Client: I have a nanobody design against a response regulator from Thermus, possibly just one domain of it.

Target: MRWAWVVDDSPERYEVLGLFLQSRWGVEAVRFSPEVPEDFGEAWVVSLDYHLAGCTALEALKRLPPERLAGRLYVVHSTAGLEATLLEDWLRKQGLEVIRYPYTLIRMEVRPKRRLGRSGPVQPPG

Starting design: QVQLQESGGGLVQPGGSLRLSCAASGTVNPGYTQGWYRQAPGKERELVASINTNMLIMYAESVEGRFTISRDNVKNTLYLQMNSLKPEDTAMYYCRDELFNSWGQGTQVTVSS

Structure prediction before any mutation:
């Protein structure tokens, strides 16, 4: 199964990021987390924000063994220009395949699927 | 419009299994995302798993490899198979239909030794 990992502490972004990764690389499933996990497992693609709760993605990735980073594509989806460049550059220096694709551009490319039958504003139970 | 009814919650020992069901009635064929959320006491509601448009499946890392989401389009029922349950999985579980912004009433899952 082709799956990806999305690292972002903004849960509202997960579906848009997942649909983008599916459209571009045929991803069939997504794991998501608000932090960099200890291991991305067999993920074909990892999509990263820079600023996460408690730390940056760069800080977290530097703590991982290099072998756990190898063998996949990295997408830097952060909109913070300087920070995205720092993360992208560091990943390239590790010999990893990386592209930069800011979330604002991703959102513009991904169109909502089948939002038929209108309902009111989001209202959680109780 | 769609109405959602969850079932299948209960008390289970750590390591046990439960299967949650969410029966949907009303309009059921628009392309839409359906998902399971959970809320533990004192915490915000969090997404657990979803089936998105184009049949993309999404899981929170915290349930990865233990939970399986599926959908029966004949019965209009969303399922969450929960295996290897941990005390941290204790929460009220809700199903959601994002097209209509509809929520079920919730079903309690309690994992205790």
């Amino acid at each position: 199964m082709r799956w990806a990992w999305v690292v972002d502490d903004s849960p509202e972004r997960y579906e848009v990021l997942g649909l983008f990764l599916q459209s571009r690389w045929g991803v069939e499933a997504v794991r998501f987390s608000p932090e960099v996990p200890e291991d991305f497992g067999e993920a074909w693609v990892v999509s990263l924000d820079y600023h996460l709760a408690g730390c940056t993605a760069l800080e977290a990735l530097k703590r991982l063994p290099p072998e756990r980073l190898a063998g996949r594509l990295y997408v830097v989806h952060s909109t913070a220009g300087l920070e995205a460049t720092l993360l992208e550059d560091w990943l390239r220096k590790q010999g990893l395949e990386v592209i930069r694709y800011p979330y604002t551009l991703i959102r513009m490319e991904v169109r909502p699927k089948r939002r038929l039958g209108r309902s009111g504003p989001v209202q959680p139970p109780g | 419009q769609v109405q959602l009814q969850e079932s299948g919650g209960g008390l289970v020992q750590p390591g046990g299994s439960l299967r949650l069901s969410c029966a949907a009635s009303g309009t059921v064929n628009p392309g839409y995302t359906q998902g399971w959320y959970r809320q533990a006491p004192g915490k915000e509601r969090e997404l657990v798993a979803s089936i998105n448009t184009n049949m993309l499946i999404m899981y929170a890392e915290s349930v990865e490899g233990r939970f399986t989401i599926s959908r029966d389009n004949v019965k209009n029922t969303l399922y969450l198979q929960m295996n290897s349950l941990k005390p941290e999985d204790t929460a009220m579980y809700y199903c959601r239909d994002e097209l209509f912004n509809s929520w079920g009433q919730g079903t309690q899952v309690t994992v205790s030794s």

How does it sit?

Consultant: The structures and binding effects here are all computed predictions, and none is a measurement. Numbering is sequential along each chain, with no antibody scheme.

The binder's CDR2 lies along a target strand, with I57, Y59 and framework E61 making backbone hydrogen bonds to the stretch containing target E28, V30 and F32. Binder L56 and M58 pack between that strand and a helix carrying Y14, E15, G18, L19 and Q22. Binder E64 forms a salt bridge with target R31, and CDR3 lies near the target's tail.

Client: Round 1 tries E98W and L99E. I'm worried they might wreck binding. Should I be?

Consultant: Yes, binding is predicted to worsen. In CDR3, E98W removes a negative charge near target E15, but the tryptophan only grazes target G120 and V122. L99E gives up packing against target R115 and L116. The pose shifts, and binder T53 leaves target K113. The starting design remains the running best.

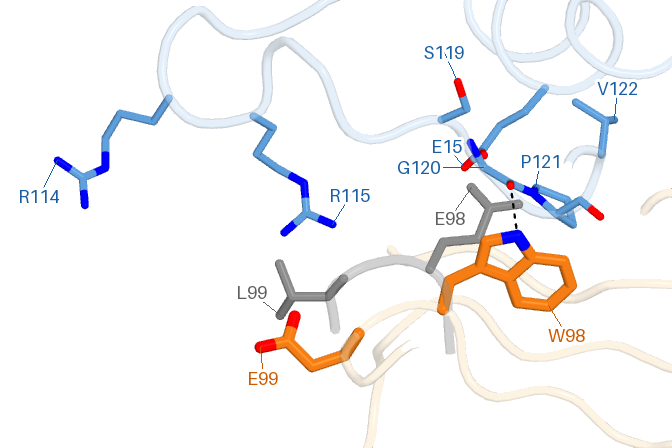
E98W and L99E near target E15, R115, G120 and V122, with old side chains gray, new ones orange and target residues blue. The close-ups each come from a single predicted structure, whose polar contacts are dashed; the text follows the consensus of the predictions, so the two can differ.

Client: How is the thermodynamic favourability of binding affected by L99V and N101G in round 2?

Consultant: It is predicted to go down sharply, so both are dropped. No reliable binding mode emerges. Valine may not reach target R115 and L116 as leucine does, and glycine may loosen CDR3 where N101 brushes target S119 and G120, but neither effect is isolated.

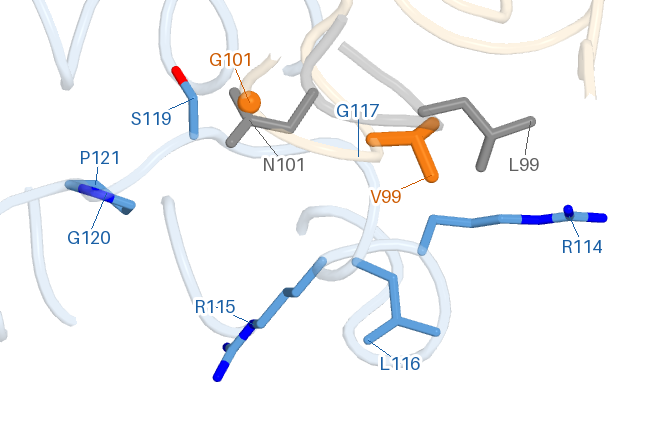
L99V and N101G with target R115, L116, S119 and G120.

Client: For round 3, compare the I57L, L99E, F100T variant with the running best: which binds the target more tightly?

Consultant: The variant, by prediction, and it becomes the running best. In a shifted pose, binder L57 keeps the backbone bonds to target E28 and V30 and adds packing against M1 and A29. In CDR3, E99 only skims target R118, and T100 loses the faint contact F100 has with target L116. The new packing may help, but the credit belongs to the three mutations together.

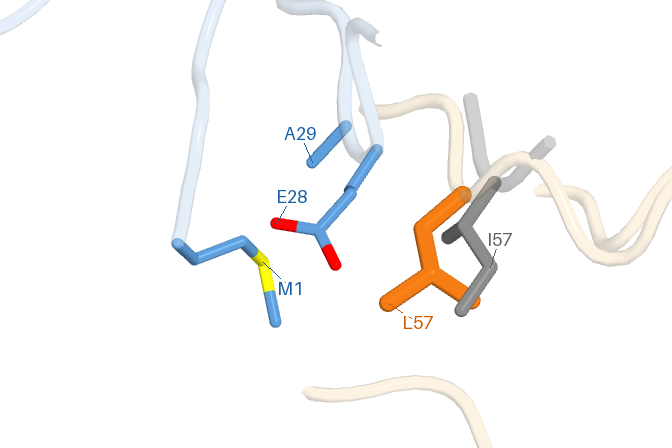
I57L with target M1, E28 and A29.

Client: Round 4 brings Q34L and E98W. Should I worry that they might wreck binding?

Consultant: No, they are predicted to enhance it, and both carry forward. Binder E98 has no lasting contact in the running best, whereas W98 settles against target E15, V16, L19 and P112. Position 34 in CDR1 makes no steady contact either way. The pose shifts: binder Y37 and N52 gain hydrogen bonds to target E15 and Q22 respectively, and binder L47 meets target Y14. The same tryptophan misses this patch in round 1, so its placement seems to depend on the surrounding sequence.

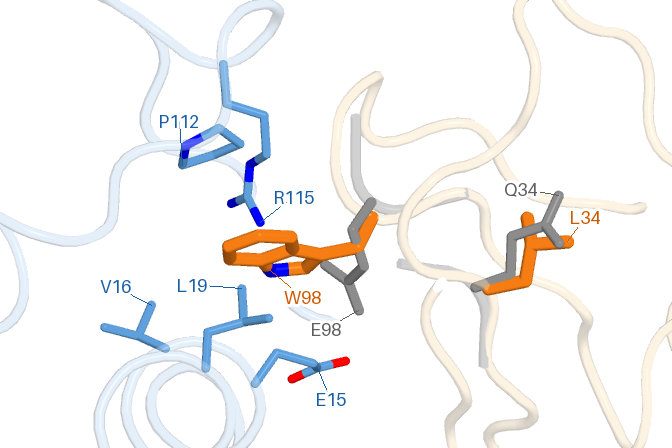
E98W and Q34L with target E15, V16, L19 and P112, the old binder laid onto the new pose.

Client: What does W98E, in round 5, do to the thermodynamic favourability of binding?

Consultant: It goes down in the prediction, so W98 stays. The reversal trades the ring's broad packing for a negative charge beside target E15, and the contacts just gained by binder Y37, L47 and N52 vanish. Because L34 is still present, this isolates the value of tryptophan over glutamate here.

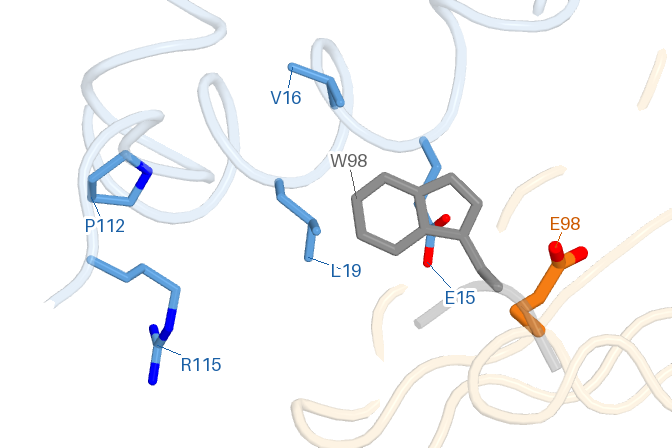
W98E with target E15, V16, L19 and P112.

Client: Round 6 is N29D with S50K. Which binds more tightly, this variant or the running best?

Consultant: The running best, by a wide predicted margin. Binder position 29 in CDR1 makes no steady contact before or after. In CDR2, S50 lightly touches target E15, and K50 forms a salt bridge with it. But the pose shifts, and the same Y37, L47 and N52 contacts are lost. Lysine may be too long for this spot, however well its charge matches.

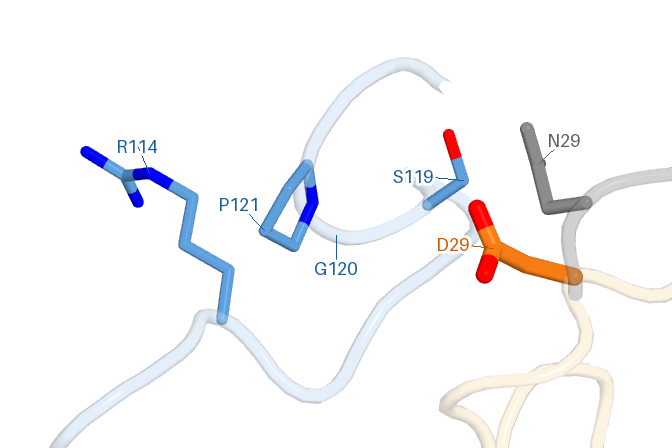
N29D with target R114, S119, G120 and P121.

Client: I'm worried L56F and M58L in round 7 might wreck binding. Should I be?

Consultant: Yes, binding is predicted to worsen greatly, and neither is kept. F56 extends the leucine's contacts to target A29 and V30, but binder N52 and N54 lose their hydrogen bonds to target Q22. L58 holds target Y14 and F32 while losing methionine's contacts with E15, G18 and V30. The larger ring may be pushing its CDR2 neighbours out of place.

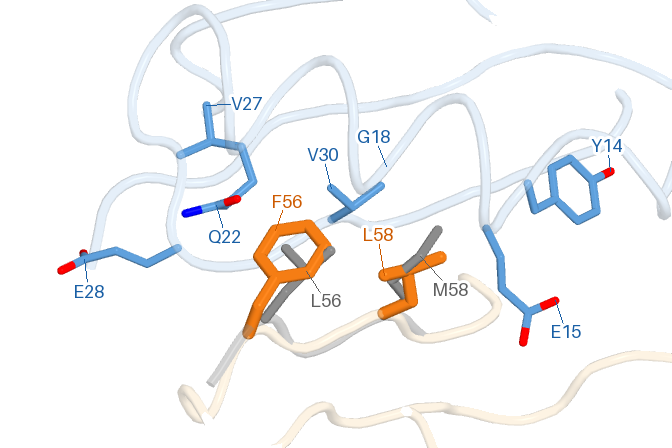
L56F and M58L with target Y14, E15, G18, Q22 and V30.

Client: How do S50D, N54F and N101I in round 8 affect the thermodynamic favourability of binding?

Consultant: It is computed to fall steeply, so the running best stands. The variant has no dependable placement, which leaves the cause uncertain. D50 would put an acid near target E15, and F54 adds bulk where N54 has a backbone hydrogen bond with target Q22. Binder N101 has no stable contact to lose.

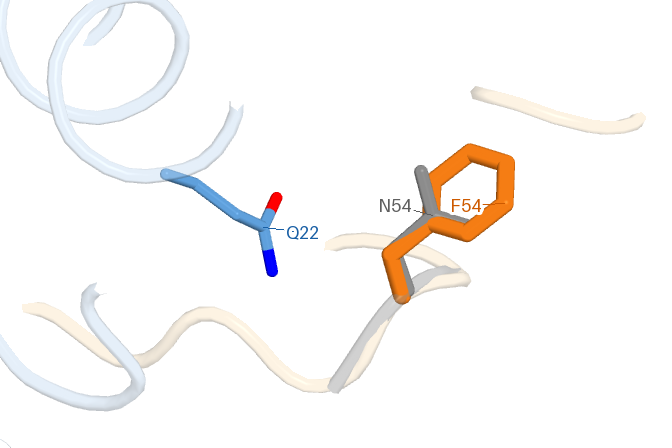
N54F with target Q22, the variant laid onto the earlier design's pose.

Client: Compare round 9's T33I, L56F variant with the running best: which binds more tightly?

Consultant: The running best is predicted to, and it stays. In CDR1, I33 packs against target L19, which threonine only grazes. F56 again reaches target A29 and V30, and again the hydrogen bonds to target Q22 disappear, this time without M58L. Binder M58 also trades target Y14 for L19. Phenylalanine is the likelier culprit.

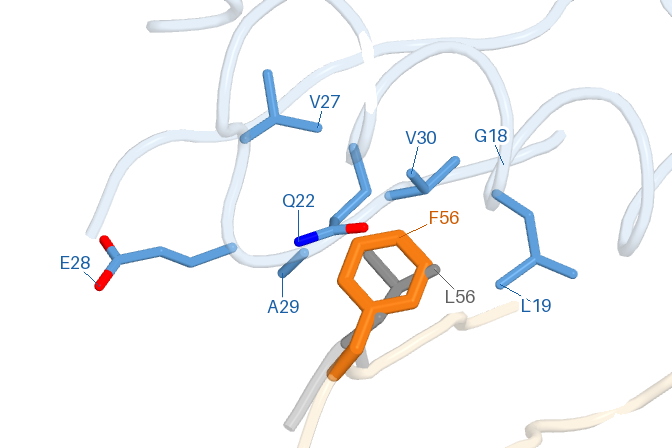
L56F with target G18, L19, Q22, A29 and V30.

Client: Round 10 combines L56I, M58I and E99Y. Should I fear for binding?

Consultant: Yes, it is expected to be much weaker, and the set is discarded. No clear pose is found. The mutations alter both CDR2 side chains lying between the target's helix and strand, plus E99, which now rests on target P112. Isoleucine branches close to the backbone and may fit differently, but no single mutation can be blamed.

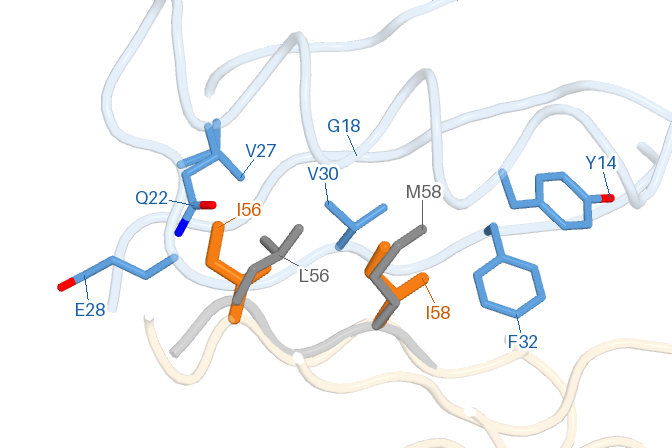
L56I and M58I with target Y14, G18, Q22, V30 and F32, the variant laid onto the earlier design's pose.

Client: How is the thermodynamic favourability of binding affected by L56Q alone, in round 11?

Consultant: The prediction has it dropping a long way, so L56 stays. Leucine nestles against target G18, L19, Q22, V27 and E28, while the glutamine variant finds no convincing pose. A polar amide probably pays to shed water in this largely nonpolar spot and gets little back.

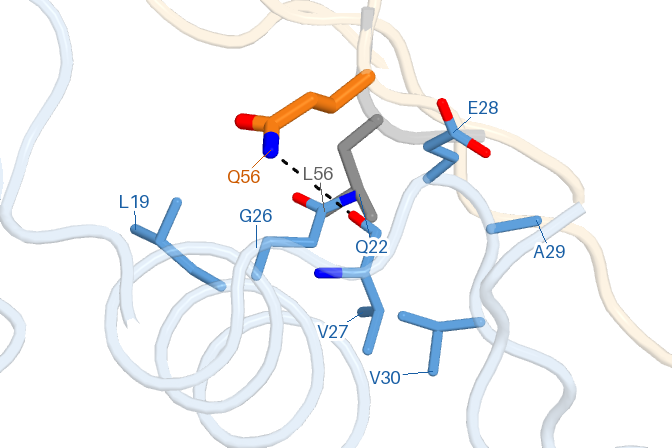
L56Q with target L19, Q22, V27 and E28.

Client: In round 12, which holds the target more tightly, the N29Y, L56F, M58L variant or the running best?

Consultant: The running best, and by far, as modelled. Binder Y29 gains packing and a backbone hydrogen bond with target R114, and L58 keeps most of methionine's contacts. But F56 retains only target Q22 and E28, and binder N52 and N54 again lose their bonds to Q22. A new contact at the edge apparently cannot pay for disturbing the centre.

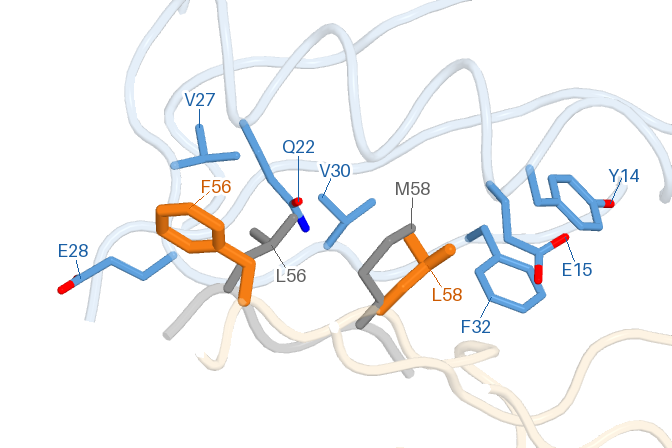
L56F and M58L with target Y14, E15, Q22, E28 and F32.

Client: I'm worried round 13's N29Y, L56F and W98R might wreck binding. Should I be?

Consultant: Yes, a large loss is predicted, so none carries forward. R98 makes a salt bridge with target E15 but abandons tryptophan's packing against V16, L19 and P112. Binder Y29 finds no steady partner, and F56 spreads onto target A29 and V30. The pose shifts, losing the bonds to target Q22 and binder L47's contact with target Y14. As in round 6, a new salt bridge does not rescue the variant.

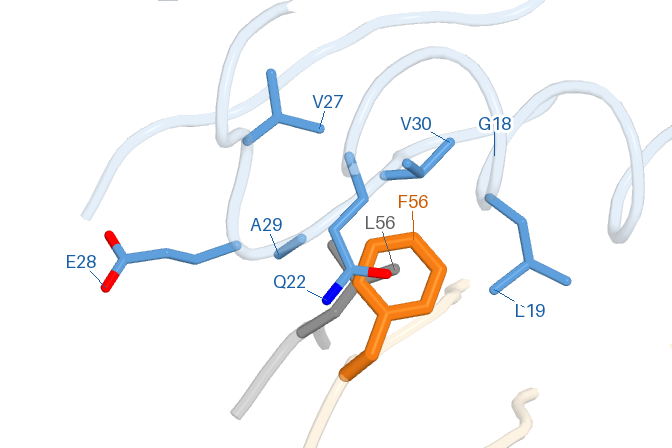
L56F with target G18, L19, Q22, A29 and V30.

Client: How does T33L in round 14 change the thermodynamic favourability of binding?

Consultant: It is predicted to go up, making this the running best. Threonine scarcely reaches target E15 and L19, while leucine packs against both. Binder Y32 also meets target L19, binder S50 hydrogen-bonds to target E15, and binder E61 touches target S33. This mutation comes alone, so it earns the credit, probably because a longer nonpolar side chain fills space against the helix.

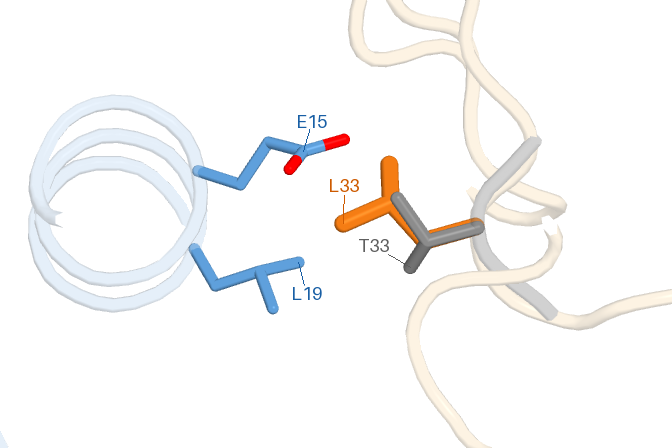
T33L with target E15 and L19.

Client: Compare the M55G, M58I variant of round 15 with the running best: which binds more tightly?

Consultant: The variant is predicted to, and both mutations are kept. Binder position 55 only brushes target Q22 and E28, before and after. I58 keeps target E15, V30 and F32 but gives up Y14 and G18. Binder L57 gains packing against target A29, while binder E61 leaves target S33. These contacts don't readily explain the improvement.

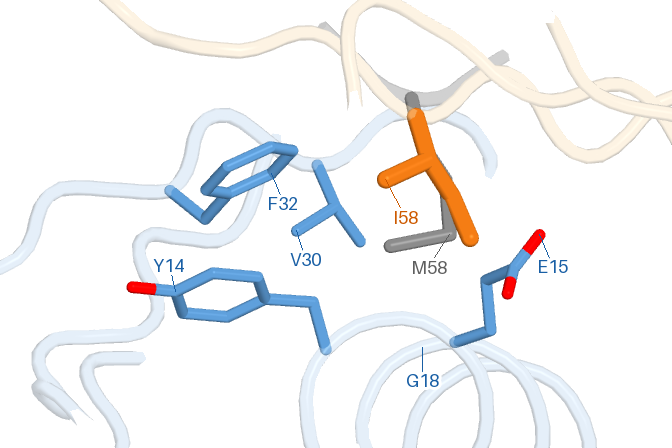
M58I with target Y14, E15, G18, V30 and F32.

Client: Round 16 tries Y32M and I58R. Should I worry about those?

Consultant: Yes, predicted binding is far worse, so both are rejected. The variant has no trustworthy pose. Arginine would bring a long, charged side chain to where I58 meets nonpolar target V30 and F32, and Y32M removes the ring lying against target L19. Either could contribute.

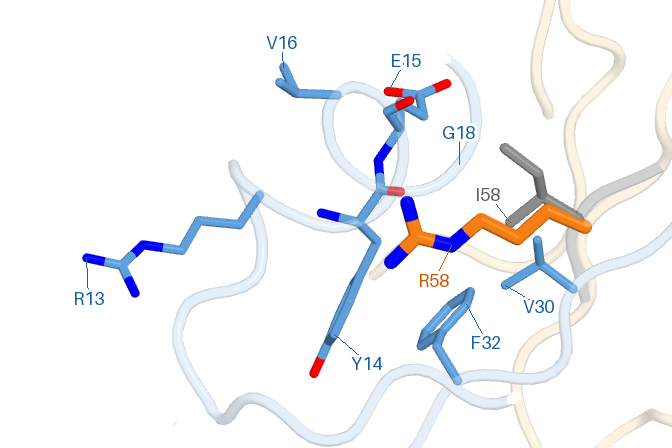
I58R with target Y14, E15, V30 and F32, the variant laid onto the earlier design's pose.

Client: Which design is best overall?

Consultant: The one from round 15, carrying T33L, Q34L, M55G, I57L, M58I, E98W, L99E and F100T. It is predicted to bind far better than the start, with a confidently modelled interface.

Final design: QVQLQESGGGLVQPGGSLRLSCAASGTVNPGYLLGWYRQAPGKERELVASINTNGLLIYAESVEGRFTISRDNVKNTLYLQMNSLKPEDTAMYYCRDWETNSWGQGTQVTVSS

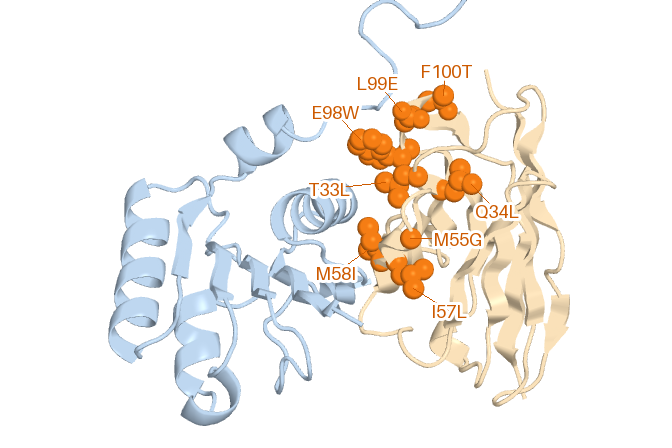
The whole final complex, with the target pale blue, the binder pale orange and side chains that differ from the start as orange spheres.

Client: So what does this target want from a binder?

Consultant: The predictions favour backbone pairing of binder positions 57, 59 and 61 with target E28, V30 and F32, flanked by binder E64's salt bridge to target R31. Along the helix they favour well-fitted hydrophobic side chains: leucine at binder 56 against target G18, L19 and Q22, leucine at 33 against target E15 and L19, and tryptophan at 98 spanning target L19 and P112. Isoleucine or methionine at binder 58 covers target V30 and F32.

Polar contacts complete the site. Target E15 takes hydrogen bonds from binder Y37 and S50 and a salt bridge from R96, while target Q22 bonds with binder N52 and N54.

The predictions argue directly against glutamine at binder 56 and glutamate at 98. Phenylalanine at 56, charges at 50, leucine or arginine at 58 and arginine at 98 also fare badly, though they appear only alongside other mutations. Be wary of any added contact that comes at the cost of the hydrogen bonds around target E15 and Q22.